The target is an HTH ArsR-type DNA-binding domain protein from Eubacteriales.

Target sequence: MGSLKKIAEFYNALADETRLTILEMLSRQEMCACEIVVGVSLSQPTVSHHLKILRQAELITAKKDGKWVYYTLNADVFQSFFPEDKHSVIEDYAEPIRKLLNQRPSPSPSPLHSKNASCLLKIDET

Starting minibinder sequence: SRMVRYFKAALPIGKYLGLGSPRDLETLYRAFSIILDIVMPGESPEEKARIRQEMREALEEWLAEQ

A model of the two together, with the target as the first chain:
Amino acid sequence: MGSLKKIAEFYNALADETRLTILEMLSRQEMCACEIVVGVSLSQPTVSHHLKILRQAELITAKKDGKWVYYTLNADVFQSFFPEDKHSVIEDYAEPIRKLLNQRPSPSPSPLHSKNASCLLKIDET
Amino acid sequence: SRMVRYFKAALPIGKYLGLGSPRDLETLYRAFSIILDIVMPGESPEEKARIRQEMREALEEWLAEQ
Repeated sequence: MGSLKKIAEFYNALADETRLTILEMLSRQEMCACEIVVGVSLSQPTVSHHLKILRQAELITAKKDGKWVYYTLNADVFQSFFPEDKHSVIEDYAEPIRKLLNQRPSPSPSPLHSKNASCLLKIDET
Repeated sequence: SRMVRYFKAALPIGKYLGLGSPRDLETLYRAFSIILDIVMPGESPEEKARIRQEMREALEEWLAEQ
């Protein structure tokens, strides 16, 4: 039902070098927000923004332990996108999207003429 | 490898989502390299290196076709 929306959230969450650095750090150990802030050398509000994006995509989870919040990878979500013996939801959309990309008349690179991807997402927004 | 297959599938999806620039695709490659370690933690370093090389080749082929 919302599979394309989940795929879009997954891609957008991964489309940032800082968020990839955070994911790489969390692949090694769970961390609190302060350890993440030190590790990426960015402001706390900036890191909080990135953590929100990663949580919304369900790529990380937060666990409160006393007054500290700890973040861990949600490995099950990664496994669900990359199954061992079944096709992935990614594959379900690859060929239809490739077909759409080949059929679009795109006479101009102007953003004003691109009425774009929102059509595939309309179902999920209502 | 399943990861190479999934990476190849991810390229047109990324372009459709507006994430198809060479920089965006390099970021996607790095993402899949990290994911490889998450989903295949027991795989040998030699096989992981082969998978990463195949994903790199697929990216270069995709860019040449664009």

Every structure and binding effect described here is predicted, and none has been measured.

## Trial 1: L19→I

Bearing the L19→I replacement, the binder is predicted to bind less strongly. In the binder's loop, either side chain rests on target Y11 and A15, but with isoleucine, binder L28 loses contact with target Y11. Branching next to the backbone may disturb the neighboring packing. Leucine stays.

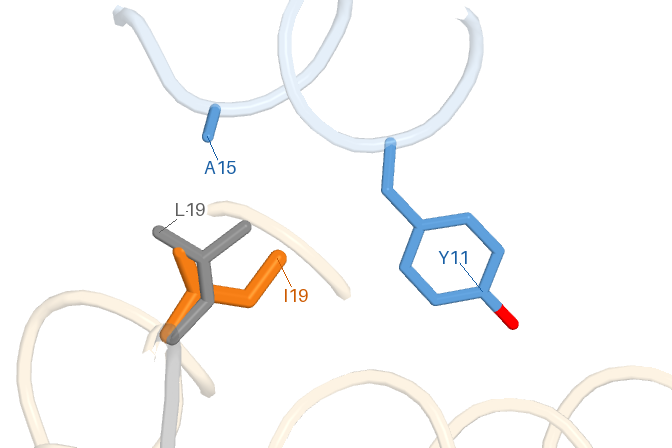
L19→I beside target Y11 and A15, with the old binder laid onto the new pose (old side chain gray, new one orange, target residues blue). In every panel, a dashed line is a polar contact in that particular model; the text goes by what most predictions agree on, which may be fewer bonds.

## Trial 2: K8→E, I13→Y, V39→D

Our model estimates that K8→E, I13→Y and V39→D together greatly diminish binding. On binder helix 1, position 8 only grazes the target, while Y13 keeps isoleucine's partners and adds a hydrogen bond to the backbone of target I90. On helix 2, aspartate gives up valine's packing against target F78 and Q79. A charge beside aromatic rings is a plausible cost, though it is not isolated. All three are dropped.

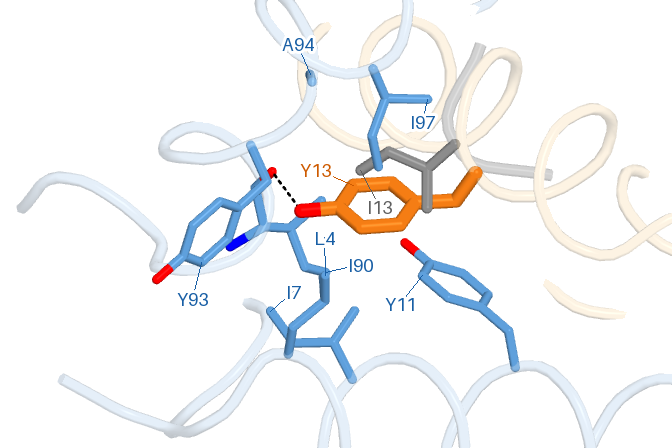
I13→Y among target I7, Y11, I90, Y93, A94 and I97.

## Trial 3: P12→F, I13→V

Between the best design so far and the variant with P12→F and I13→V, the better predicted binder is the existing design. Binder F12 extends from target R98 to I97 and L101, while binder K15 loses that L101 contact. The shorter V13 lets go of target I90, Y93 and I97, so underfilling this hydrophobic patch may outweigh the ring's new contacts.

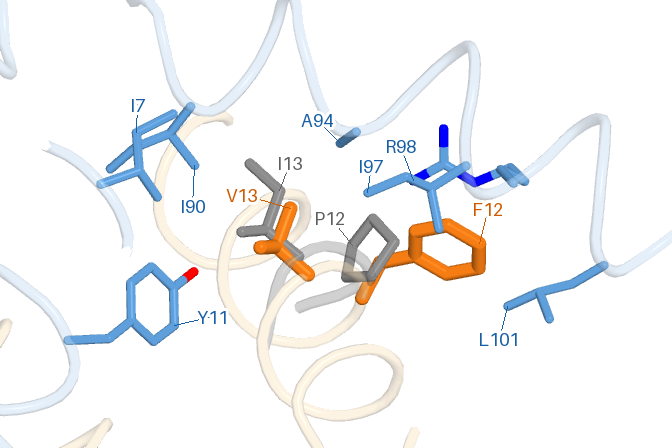
P12→F and I13→V with target Y11, I90, A94, I97, R98 and L101.

## Trial 4: V39→W

In silico, V39→W should lower affinity. Tryptophan retains valine's contacts with target F78 and Q79 and also reaches A75. However, binder I34 loses target E24, and binder I38 loses target F78, suggesting that the bulky ring unsettles helix 2. Valine stays.

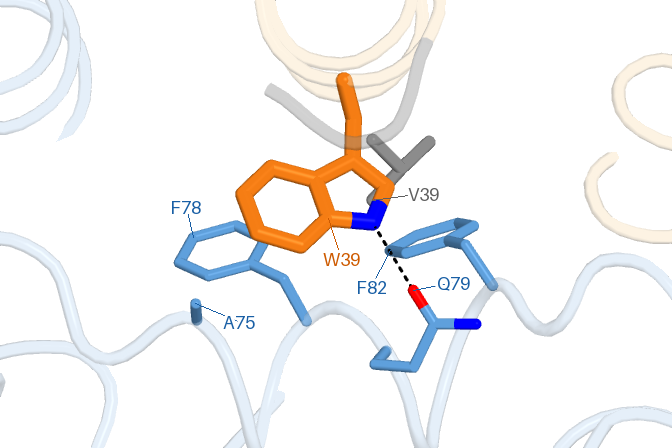
V39→W near target A75, F78, Q79 and F82.

## Trial 5: G14→A

With G14→A, the binder is expected to bind more strongly. Glycine only brushes target Y11, alanine makes no steady contact, and binder A10 loses its backbone hydrogen bond to that tyrosine. The contacts do not explain the gain. Alanine favors helices more than glycine does, so it may steady helix 1. The replacement is carried forward.

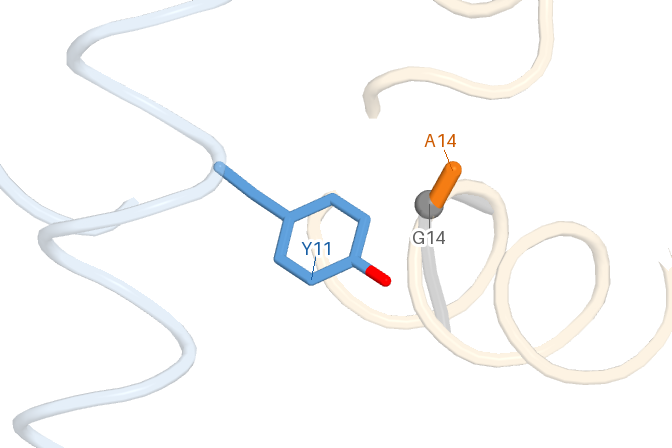
G14→A beside target Y11.

## Trial 6: A10→L, F32→I

By our model's estimate, A10→L with F32→I weakens binding. On helix 1, binder L10 adds target F82 and I90 to its Y11 contact, but binder R5 and A9 no longer lie against target E91. On helix 2, I32 still meets target F82, now without a ring. Either crowding or lost aromatic packing could be responsible. Neither replacement is kept.

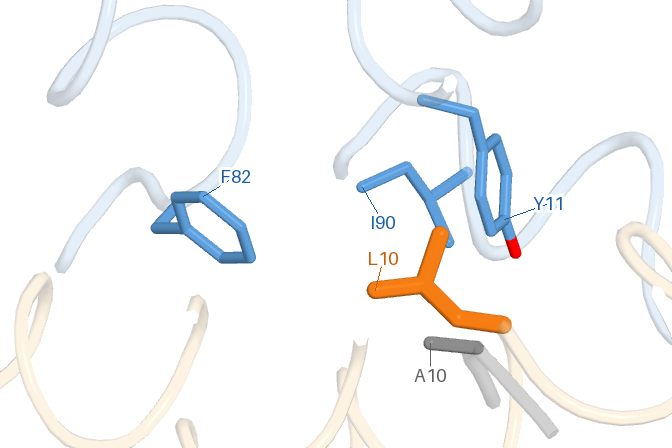
A10→L with target Y11, F82 and I90.

## Trial 7: L19→Y, T27→R, E65→Q

Of the best design so far and the variant carrying L19→Y, T27→R and E65→Q, the stronger predicted binder is the variant. Binder Y19 preserves the loop's packing and adds a hydrogen bond to target N12. On helix 2, R27 trades threonine's hydrogen bond with target E17 for a salt bridge and reaches target D16 and L20; a long, positive side chain plausibly suits this acidic patch. Position 65, on helix 3, has no steady contact before or after. Their separate contributions are unknown, and all three are carried forward.

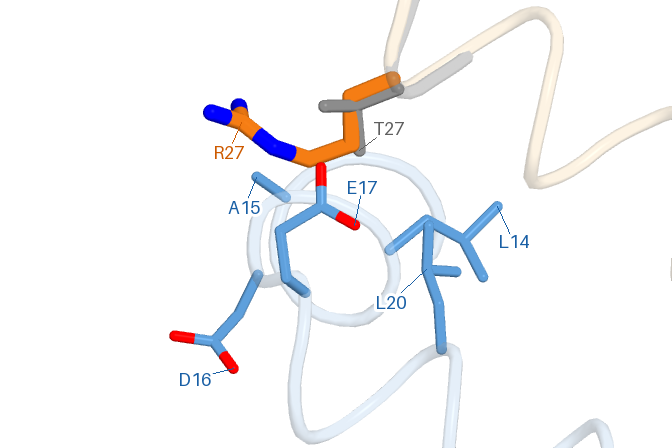
T27→R near target A15, D16, E17 and L20.

## Trial 8: Y19→I, V39→Q

In silico, Y19→I with V39→Q should lower affinity sharply. Binder I19 keeps target Y11 but loses A15 and the hydrogen bond to N12. Binder Q39 bonds to the backbone of target F82, yet places a polar amide against the F78 and F82 side chains. Both changes may contribute, and both are discarded.

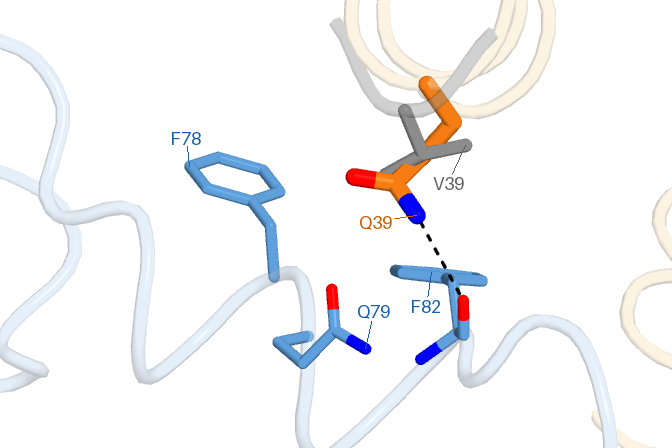
V39→Q beside target F78, Q79 and F82.

## Trial 9: R5→F, A31→E, V39→H

Bearing R5→F, A31→E and V39→H, the binder is predicted to bind far less strongly. It cannot be placed reliably on the target, so only the old contacts offer clues. Phenylalanine cannot form binder R5's salt bridge with target E91. Glutamate would put a charge where A31, on helix 2, meets target L14 and L20, and histidine would add bulk and polarity beside target F78. None is kept.

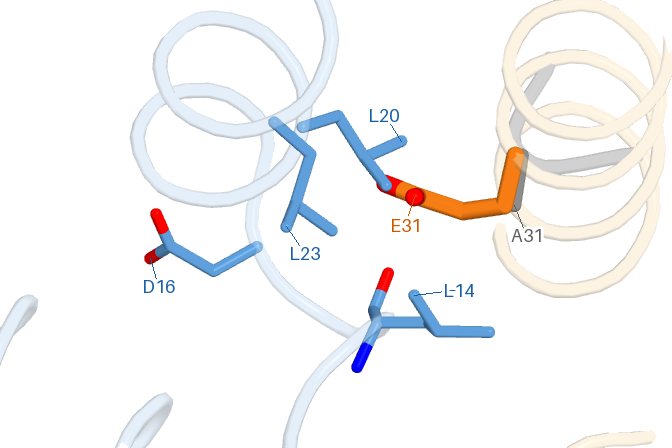
A31→E near target L14, D16, L20 and L23, with the variant laid onto the earlier design's pose.

## Trial 10: Y19→F

Our model estimates that Y19→F diminishes binding. The ring still lies against target Y11 and A15 and touches N12, but without the hydroxyl it cannot hydrogen bond to that asparagine. This suggests that the loop site prefers a side chain with a polar tip. Tyrosine stays.

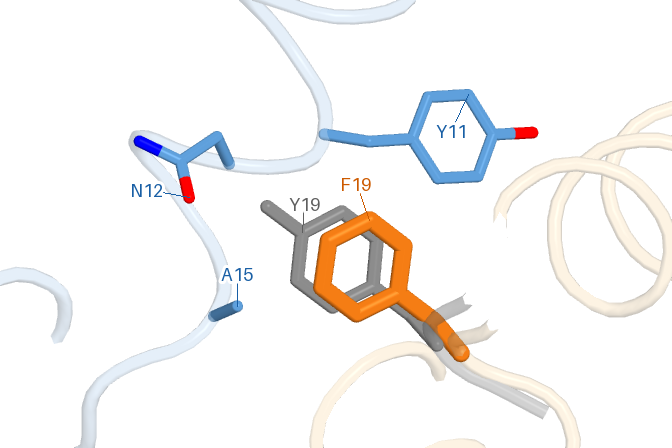
Y19→F with target Y11, N12 and A15.

## Trial 11: F32→L

Between the best design so far and the F32→L variant, the prediction favors the existing design. Both side chains contact target F82, so no lost partner explains the difference. A flat ring may simply fit against that phenylalanine better than a branched chain does.

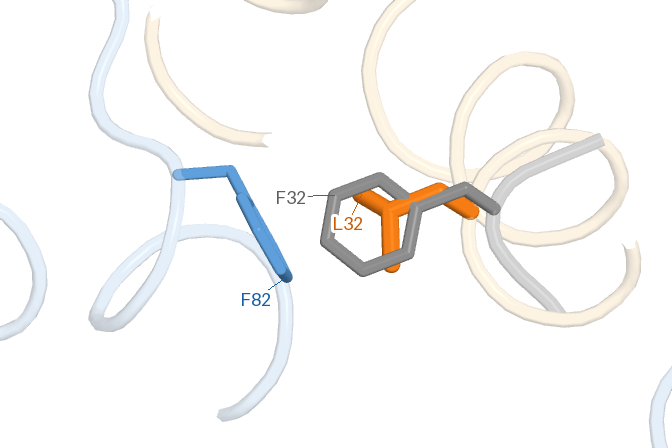
F32→L beside target F82.

## Trial 12: A9→Y, A31→I

In silico, A9→Y with A31→I should greatly reduce affinity. Both reach further, Y9 on helix 1 to target A94 and I31 to target L23. Meanwhile, binder R30 loses its hydrogen bonds to target T21 and the E17 backbone. Bulk at position 31 may wedge helix 2 away, although the tyrosine could also contribute. Both alanines stay.

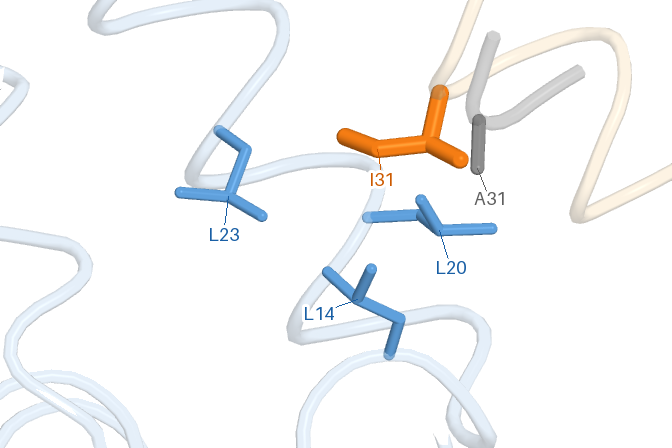
A31→I among target L14, L20 and L23.

## Trial 13: A10→Q, K15→F, L17→F

With A10→Q, K15→F and L17→F in helix 1, the binder is expected to bind much more weakly. Position 15 still meets target L101, but F17 abandons leucine's contacts with target A8 and Y11 and only skims L4. Binder Q10 hydrogen bonds to target Y11 while bringing a polar group beside I90. Lost packing and a buried amide are both possible costs. All three are dropped.

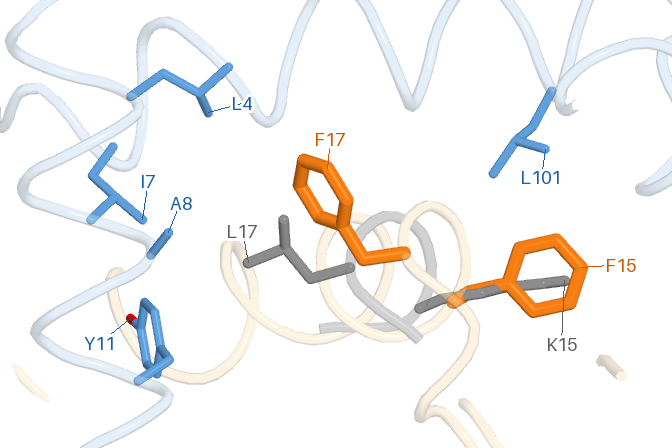
L17→F and K15→F with target L4, A8, Y11 and L101.

## Trial 14: K15→V, F32→H

Our model estimates that K15→V with F32→H boosts binding. Valine keeps lysine's contact with target L101. Histidine retains a ring against target F82 and also touches and hydrogen bonds to target Y11. Elsewhere, binder I35 gains target F10, while binder I13 loses target Y11 and Y93. A ring that can hydrogen bond is a plausible source of the gain, but valine's share is unknown. Both are carried forward.

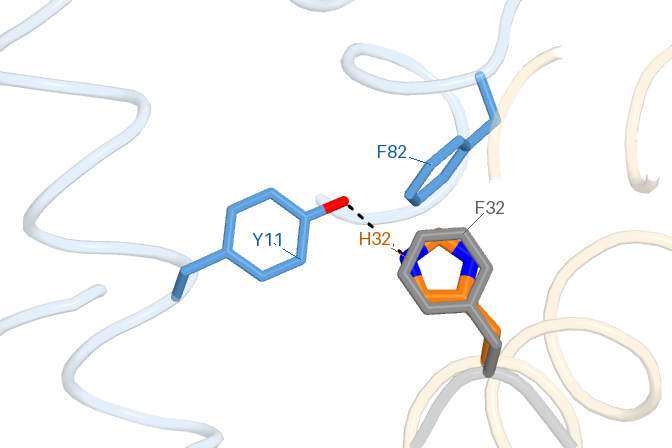
F32→H with target Y11 and F82.

## Trial 15: Y6→G, L28→M

Of the best design so far and the variant with Y6→G and L28→M, neither is predicted to bind clearly better. Methionine, on helix 2, keeps leucine's contact with target Y11. Glycine, on helix 1, gives up packing against target F82, P83, S88 and E91, plus hydrogen bonds to the target backbone. Binder A9 and I13 gain target I90 and I7, respectively, but the contacts hardly explain why the loss costs so little. The design stays unchanged.

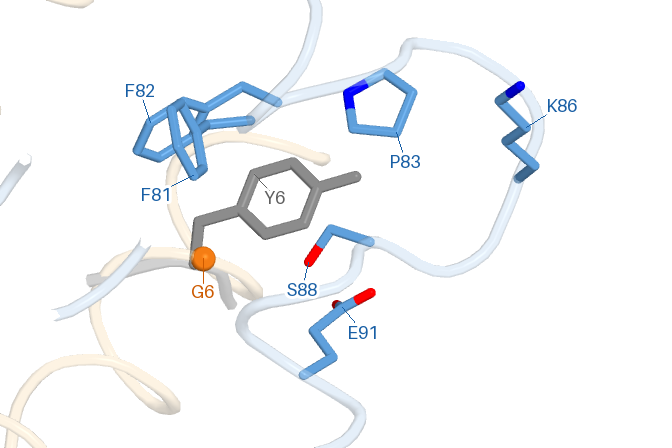
Y6→G near target F82, P83, K86, S88 and E91.

## Trial 16: Y19→E

In silico, Y19→E should leave affinity about the same. Glutamate keeps contact with target A15 but loses N12, including the hydrogen bond. That bond is therefore dispensable in this design. Read alongside Y19→F, the result suggests that polarity matters more here than one particular partner, though the surrounding design has also changed. Tyrosine is retained.

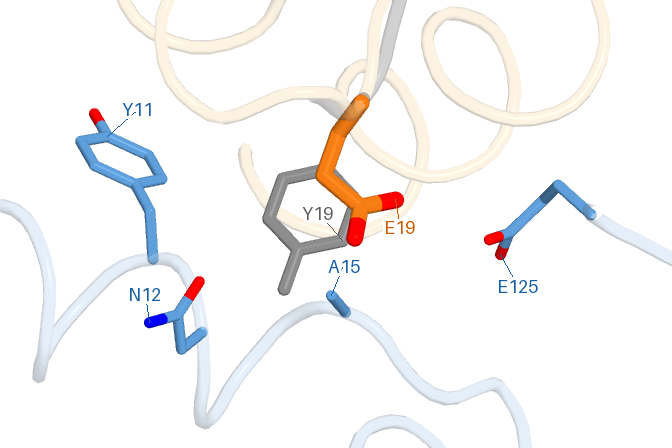
Y19→E with target Y11, N12, A15 and E125.

## Trial 17: A9→L, R30→S

Bearing A9→L and R30→S, the binder is predicted to bind with roughly unchanged strength. Serine forfeits arginine's salt bridges to target E17 and E24 and its hydrogen bonds to target T21 and the E17 backbone. Leucine extends position 9's packing from target E91 to I90 and A94. The changes may offset each other, or each may matter little. Neither is adopted.

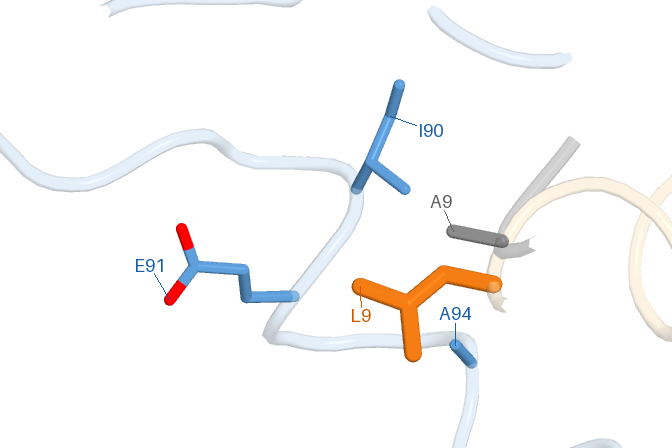
A9→L beside target I90, E91 and A94.

## The final design

The overall best is the design from trial 14, predicted to bind far better than the start. It carries G14→A, K15→V, L19→Y, T27→R, F32→H and E65→Q.

Final sequence: SRMVRYFKAALPIAVYLGYGSPRDLERLYRAHSIILDIVMPGESPEEKARIRQEMREALEEWLAQQ

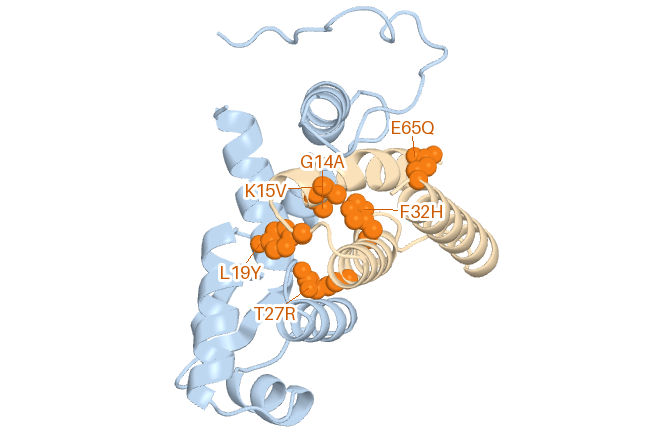
The final complex, with the target pale blue, the binder pale orange and side chains that differ from the start as orange spheres.

## What this target wants

The predictions favor two binder helices with closely fitted hydrophobic side chains. On helix 1, I13 meets target I90 and A94, Y16 meets target I97, and L17 meets target A8, while alanine is preferred to glycine at position 14. On helix 2, the small A31 sits against target L14 and L20, and binder I35, I38 and V39 cover the patch around target F78 and F82.

Polar groups are favored at particular places. The best predicted design has a ring at position 32 that meets target F82 and hydrogen bonds to Y11, a polar tip at position 19, and arginine at 27 facing target D16 and E17. Binder Y6 and R30 look important from their contacts, yet each can be replaced, alongside a second change, at little predicted cost.

The predictions argue against tryptophan at 39, leucine at 32, and isoleucine or phenylalanine at 19. With less certainty, because the replacements come in combinations, they also disfavor polar residues at 39, enlarging A10 or A31, and resizing I13 or L17. Larger side chains often gain contacts while their neighbors lose them, so the predictions favor preserving the fit of the whole helix.